The starting design is a 112-residue nanobody set against a glyoxalase from Sphingomonas sp. Leaf22. It lies across a helical face and the neighboring strands, touching them with its framework as well as its CDR loops. All structures here are computed, and every effect on binding is an estimate that no experiment has checked.

Target sequence: MLSHVTVGVNDVEQARRFYGPILDVLGLKPRFADAAWAGWQPPAGDRPLFIVTRPFDGGEAAVGNGQMIALLADKRATVDRCHALAMQLGGTDAGQPGVRPHYHPDYYGAYFRDPDGNKLCVCCHLPE

Starting nanobody, numbered sequentially rather than by an antibody scheme: EVQLVESGGGLVQAGGSLRLSCVASGIDIKNSALAWYRQPPGNERDWVATIVDDVTVYADSVKGRFTVSRDNAKNTLYLQMNSLEPEDTATYYCWDYNRYIWGQGTLVTVSS

Predicted complex (target, then binder):
Amino acid sequence: MLSHVTVGVNDVEQARRFYGPILDVLGLKPRFADAAWAGWQPPAGDRPLFIVTRPFDGGEAAVGNGQMIALLADKRATVDRCHALAMQLGGTDAGQPGVRPHYHPDYYGAYFRDPDGNKLCVCCHLPE
Amino acid sequence: EVQLVESGGGLVQAGGSLRLSCVASGIDIKNSALAWYRQPPGNERDWVATIVDDVTVYADSVKGRFTVSRDNAKNTLYLQMNSLEPEDTATYYCWDYNRYIWGQGTLVTVSS
């Protein structure tokens, strides 16, 4: 069970502008924010948290090769909405919404990078 | 001091319309990411609609019935609510993602 996950960002206010609308579509709720970080909680319950943060050492945020955070969507239409919203809000495409049968028959996922280059996925595992 | 002040709530019959306003002070809303949330009686706050630049997005429950907009000259965010249903009864809040600020709320009651 995860307590929380973090992604490193250079500007937390701009990260809230990017992630806020996307996470609202996914049903996450704003929990805290200040100049150094911001966090969202699940629609019900307490954990896990999704957190954007300035790096602890005060340096620039850096992306680890092979790192990706995947967020669950309730249906394929939600995956499509999140990817489109990411494109409109200054993200970069990293994989159009679609079925990826090599994972399993019902997997439907989309991939994008935030403005700092962090790779995200929104996916649904349910049949449609 | 940064403040968001909602108004325009009231009692309306099902099928009716209302327009809510959220007047901002201490900030310039043209550069803000803004949303409407609502809190039904006895429930948690739920996301309703978001506006960022020219991008608008709506919760499934209000799509096609509600329209979010803003007037930058009046520093005001709007929510046009049409075809209101009793389930839309709630206190409506405006929300600033950038500054993490809520307004005080305005009550909408939809009678059957």

The binder's CDR3 places Y97 on the target helix carrying G20, P21 and D24, and Y100 beside the strand from P30 to A33. CDR2 reaches the target's R17, Q88 and L89, while framework residues D46 and D60 form salt bridges with the target's K29, K75 and R81. Each step changes the running best, initially this design.

What does Y97→A + Y100→F do? In the binder, Y97 lies on the target's G20, P21 and D24 and hydrogen-bonds to D24, while Y100 rests on P30, F32 and A33 and bonds to the strand's backbone. Predicted binding is much weaker, with no reliable pose. Losing a whole ring and both hydroxyls probably costs too much, though the two changes cannot be separated.

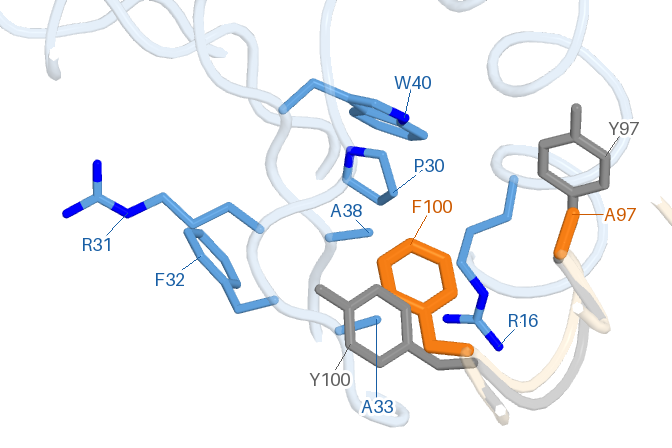
Y97→A + Y100→F on the earlier pose, with old side chains gray, new ones orange and target residues, including R16 and P30 to A33, blue. These views use one predicted model apiece and draw its polar contacts as dashes; a bond that most other predictions lack is treated as absent in the text.

How does Y100→V fare, replacing the ring along the target's strand with a small branched group? Predicted binding is about the same. Valine touches only the target's A33, so the tyrosine's other contacts seem dispensable here. The start remains the running best.

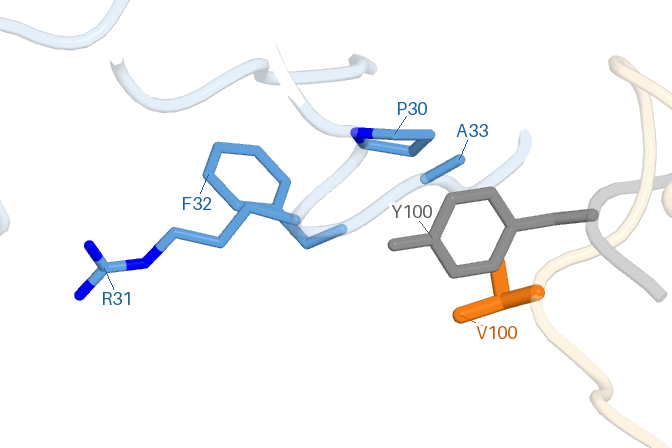
Y100→V beside the target's P30 to A33.

What about R99→N + Y100→A? The binder's R99 only grazes the target's E13 and R16, beside the strand-bound Y100. Predicted binding falls sharply. A100 touches just P30, the nanobody shifts, and the framework loses its bonds to the target's K29. Alanine may be too small to hold the loop in place, though it does not act alone.

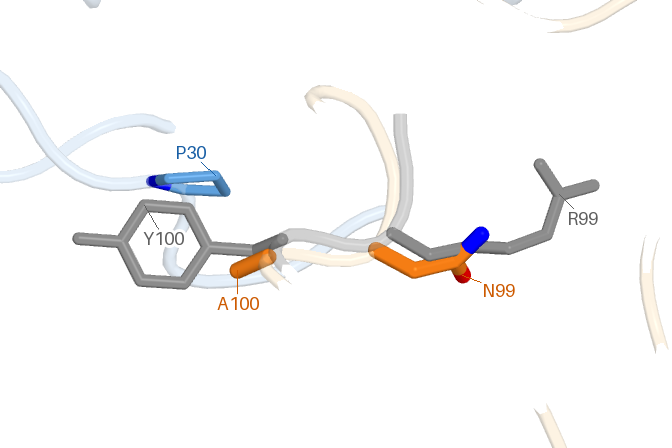
R99→N + Y100→A near the target's P30, with the old binder laid onto the new pose.

Where does N31→Q + Y100→E lead? N31, in CDR1, brushes the target's R17, and Y100 again gives up its place on the strand. The model predicts far weaker binding and finds no dependable pose. A charged glutamate plausibly suits the nonpolar P30, F32 and A33 poorly.

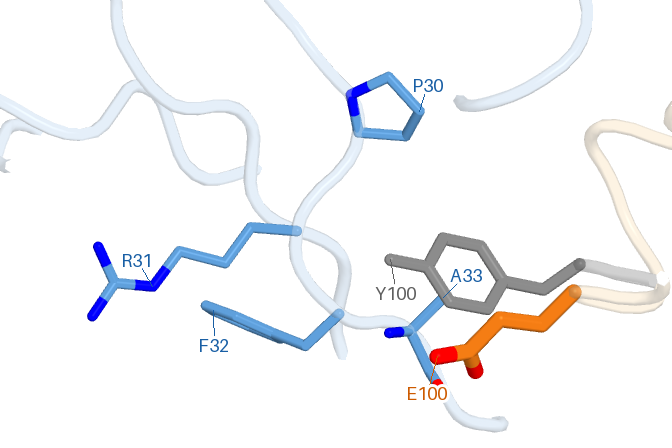
Y100→E by the target's P30 to A33, on the earlier pose.

And Y100→T alone, against that same strand? Predicted binding is much weaker, and the pose becomes uncertain. Threonine is shaped like the tolerated valine but has a hydroxyl in place of a methyl, which suggests that a small side chain here needs to be nonpolar.

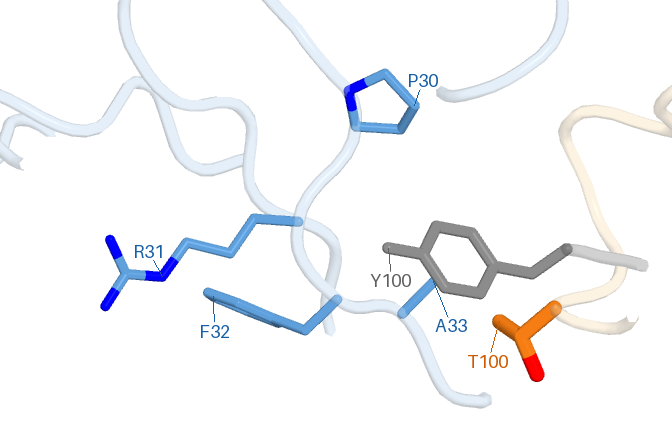
Y100→T by the target's P30 to A33, on the earlier pose.

What comes of T50→S + Y97→K? The binder's T50 and Y97 both lean on the target's P21, and Y97 also bonds to D24. Predicted binding drops steeply, with no trustworthy pose. Lysine could in principle pair with D24, but both changes likely strip cover from the proline.

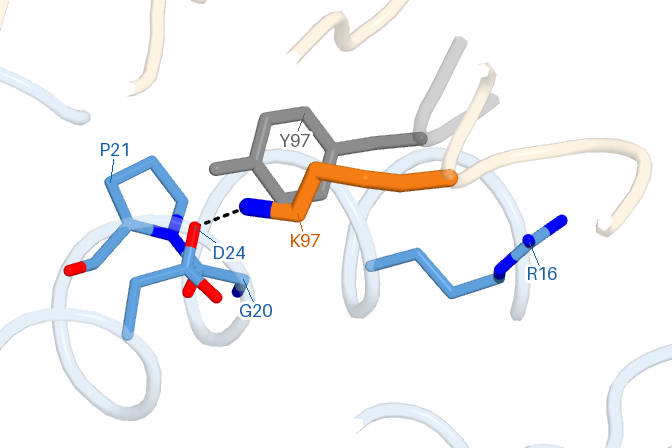
Y97→K near the target's R16, G20, P21 and D24.

Can Y97→R stand in for the tyrosine over the target's G20, P21 and D24? Predicted binding is far weaker, and no convincing pose emerges. This lone change shows that position 97 matters. Glycine leaves the helix surface open, and a flat ring probably fits there better than a flexible, charged chain.

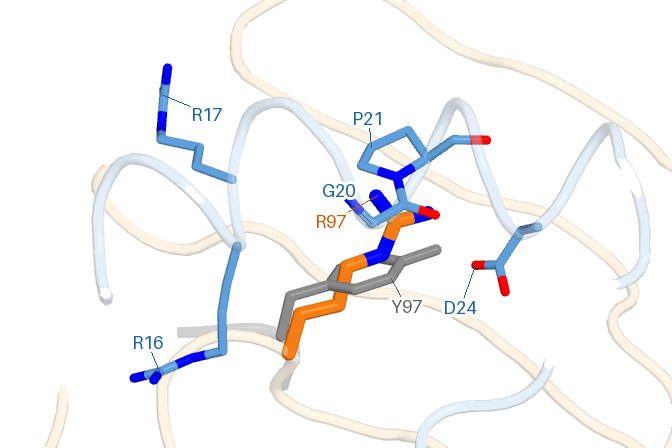
Y97→R on the earlier pose, with the target's R16, R17, G20, P21 and D24.

What happens with T50→S + V57→T? In CDR2, T50 touches the target's P21, and V57 sits at the fringe of V25, R81 and L85. Binding is predicted to be much weaker, without a settled pose. Each change removes a methyl group near nonpolar target residues, which may explain the loss.

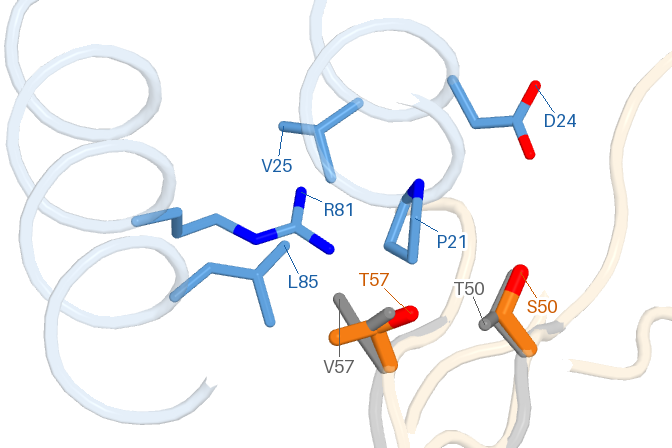
T50→S + V57→T on the earlier pose, near the target's P21, V25 and L85.

How about D53→G + N98→T? D53 in CDR2 forms a salt bridge with the target's R17, while N98 in CDR3 touches E13 and bonds through its backbone to R16. Predicted binding is stronger, and this becomes the running best. T98 keeps the same contacts and G53 has no steady ones, so contacts do not explain the gain. The salt bridge, at least, appears expendable.

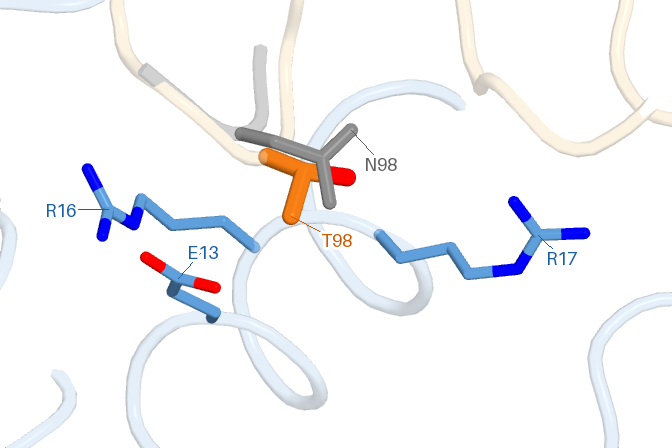
N98→T beside the target's E13, R16 and R17.

What does V57→K + Y58→F bring? The binder's V57 now nestles against the target's V25 and L85, and Y58 makes a backbone hydrogen bond to R81. Predicted binding is much weaker, with no reliable pose. One plausible cause is putting lysine on a nonpolar patch beside the positive R81.

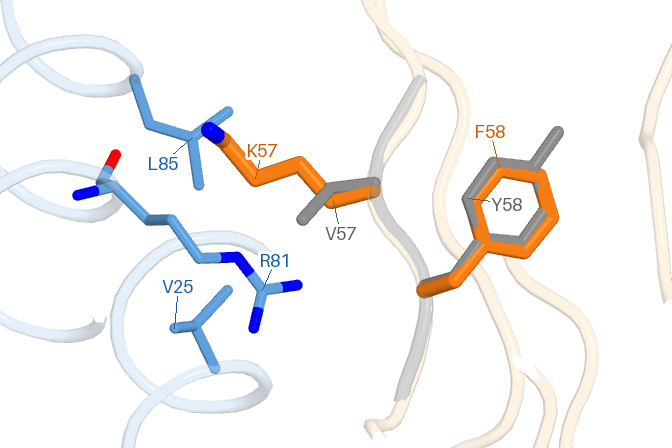
V57→K + Y58→F on the earlier pose, by the target's V25, R81 and L85.

What of V57→I + Y97→R, where the valine meets the target's V25 and L85 and the tyrosine covers G20, P21 and D24? Predicted binding is far weaker and the pose unresolved. Arginine at 97 was already damaging alone, so this says little about isoleucine.

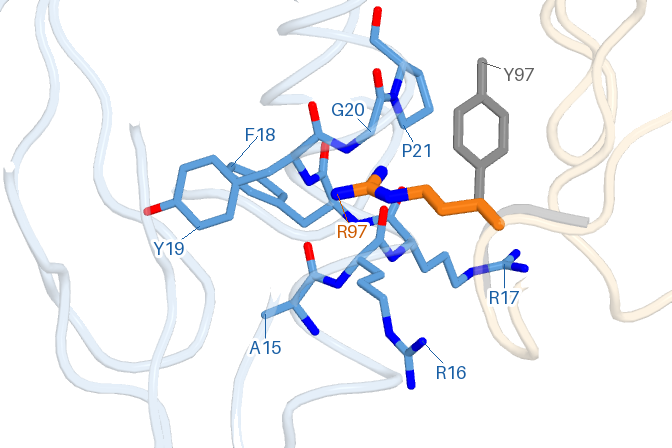
Y97→R on the earlier pose, along the target's A15 to P21.

What follows from S32→W + A33→W? Both of these small CDR1 residues only skim the target's R17. The prediction is much weaker binding, with no credible pose. Two tryptophans may crowd the helix or distort their own loop.

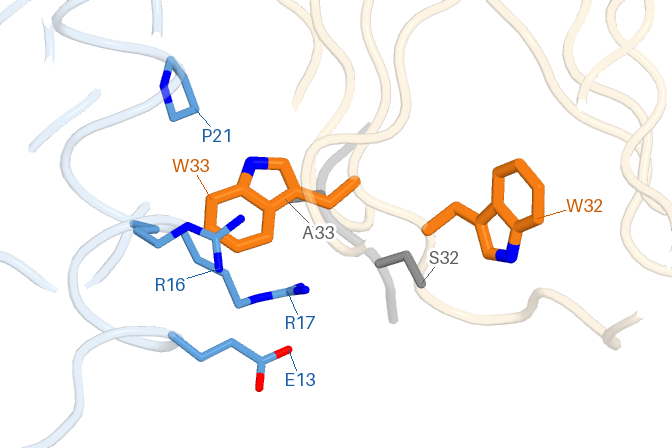
S32→W + A33→W near the target's E13, R16, R17 and P21.

How does A33→V + R99→N turn out? The binder's A33 is just within reach of the target's R17, as R99 is of R16. Predicted binding strengthens, giving a new running best. V33 sits against R17 and L89, while N99 stays peripheral and Y100 trades some strand contacts for R16. Valine filling a small gap is a likely explanation, though neither change is tested alone.

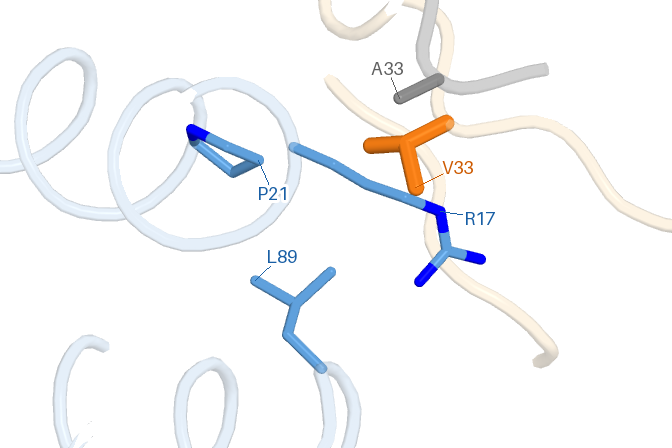
A33→V with the target's R17, P21 and L89.

What does Y100→W do, now that the tyrosine rests on the target's R16 and A33? Predicted binding is stronger, and the change is carried forward. Tryptophan keeps both contacts and adds P30, F32, A38 and W40, while the binder's Y37 and W95 also settle on P30. The broader ring appears to fill a largely nonpolar site that tyrosine only partly occupied.

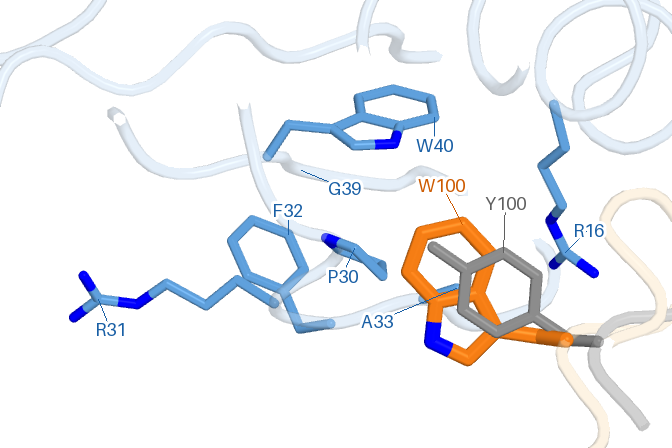
Y100→W among the target's R16, P30 to A33 and W40.

Does V55→L matter, where CDR2 touches the target's Q88? Predicted binding is essentially unchanged, so valine stays. Leucine reaches L85 as well, but extra contact at this edge seems to add little.

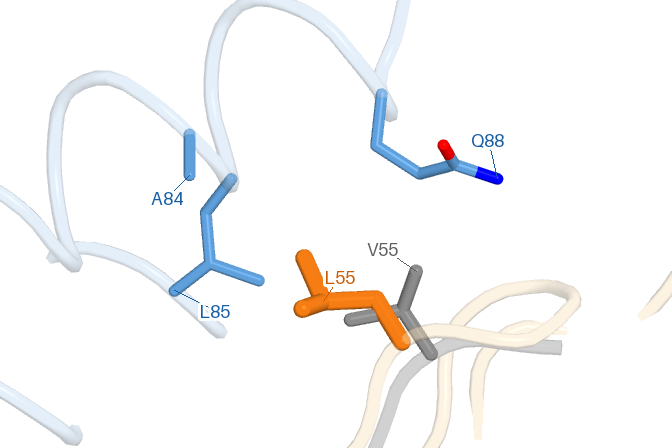
V55→L near the target's A84, L85 and Q88.

What about D54→E, at a CDR2 position with no steady hold on the target? Predicted binding stays level, and the change is not kept. Glutamate has the same charge and likewise finds no partner.

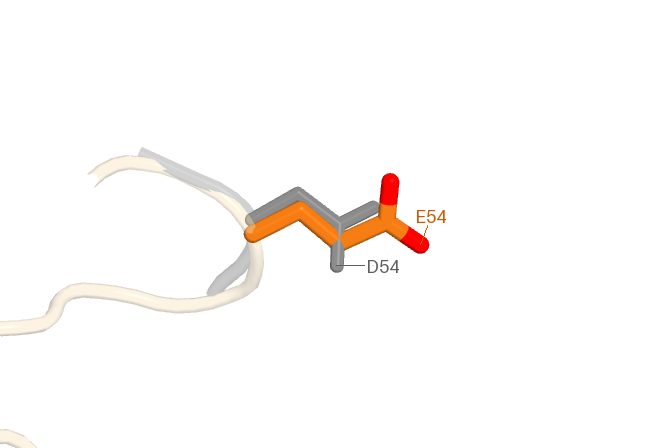
D54→E, with no target residue close enough to draw.

Where does W95→L + Y97→E take the design? The binder's W95 lies on the target's P30, and Y97 spans R17, G20, P21 and D24. Predicted binding is much weaker. L95 still touches P30, but E97 loses the ring's helix contacts and sits close to the target's D24, where the like charges probably repel.

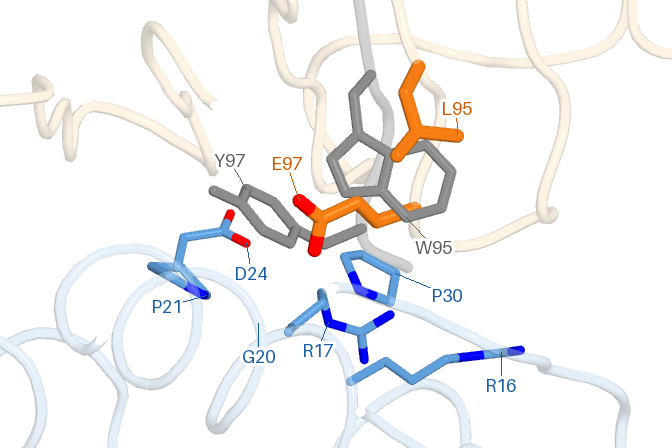
W95→L + Y97→E by the target's G20, P21, D24 and P30.

What results from I29→V + W100→F? I29 in CDR1 has no lasting target contact, while W100 reaches from the target's R16 across to A38 and W40. Predicted binding is weaker. V29 stays clear of the target, and F100 keeps the nearer contacts but loses A38 and W40. The smaller ring is the likelier cause, though an effect on CDR1's shape is possible.

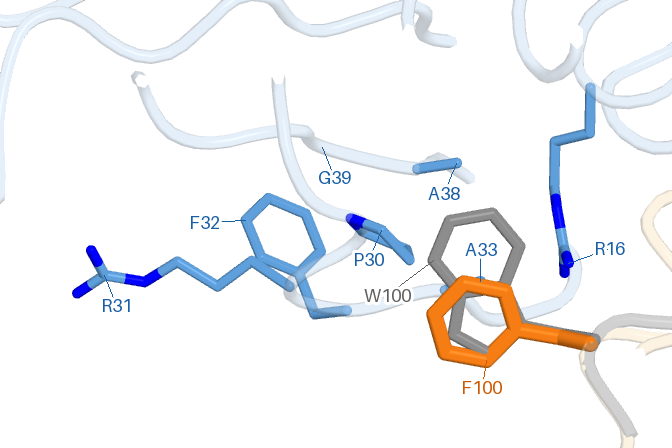
W100→F beside the target's R16, P30 to A33 and A38.

How does Y58→R + Y97→E play out? The binder's Y58 now only brushes the target's R81, while Y97 covers the helix and bonds to D24. Predicted binding weakens greatly. R58 makes a backbone hydrogen bond to R81, but E97 keeps only G20 of the ring's packing partners and again brings a negative charge up to D24, probably outweighing any gain.

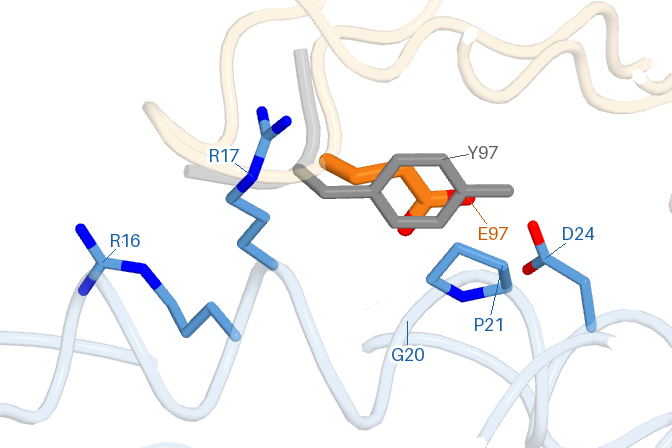
Y97→E near the target's R16, R17, G20, P21 and D24.

The best design overall carries A33→V + D53→G + N98→T + R99→N + Y100→W. Its modeled interface is confident, and its predicted binding is much stronger than the start's.

Final nanobody: EVQLVESGGGLVQAGGSLRLSCVASGIDIKNSVLAWYRQPPGNERDWVATIVGDVTVYADSVKGRFTVSRDNAKNTLYLQMNSLEPEDTATYYCWDYTNWIWGQGTLVTVSS

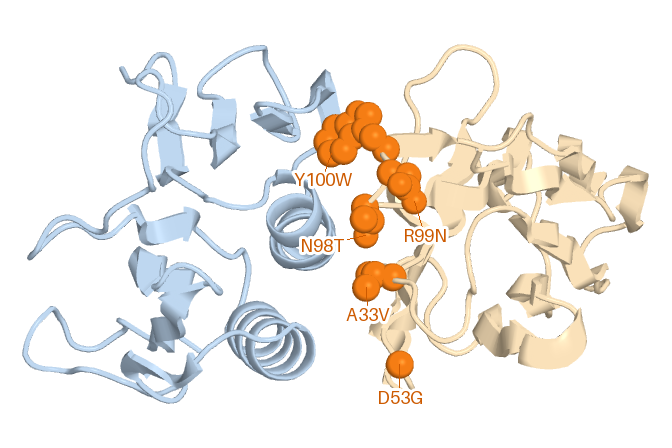
The final complex, with the target pale blue, the binder pale orange and side chains that differ from the start as orange spheres.

For this target, the predictions favor two aromatic anchors in CDR3. Tyrosine at 97 covers the target's G20 and P21 and hydrogen-bonds to D24, and every variant replacing it has much weaker predicted binding. Tryptophan at 100 fills the site running from the target's R16 and P30 to A38 and W40, and is the one gain traced to a single change.

Around these anchors, the favored design has compact side chains: valine at 33 against the target's R17 and L89, threonine at 50 on P21, valine at 57 on L85 and threonine at 98 by E13, although evidence for each comes from paired changes. Its framework holds the target's D24 and V25 with Y37 and W47, and pairs acidic residues with K29, K75 and R81. Positions 54 and 55 tolerate conservative swaps, and 53 needs no salt bridge. The predictions argue against charge at 97, small polar or acidic residues at 100 and paired bulky rings at 32 and 33, and more tentatively against added polarity at 57.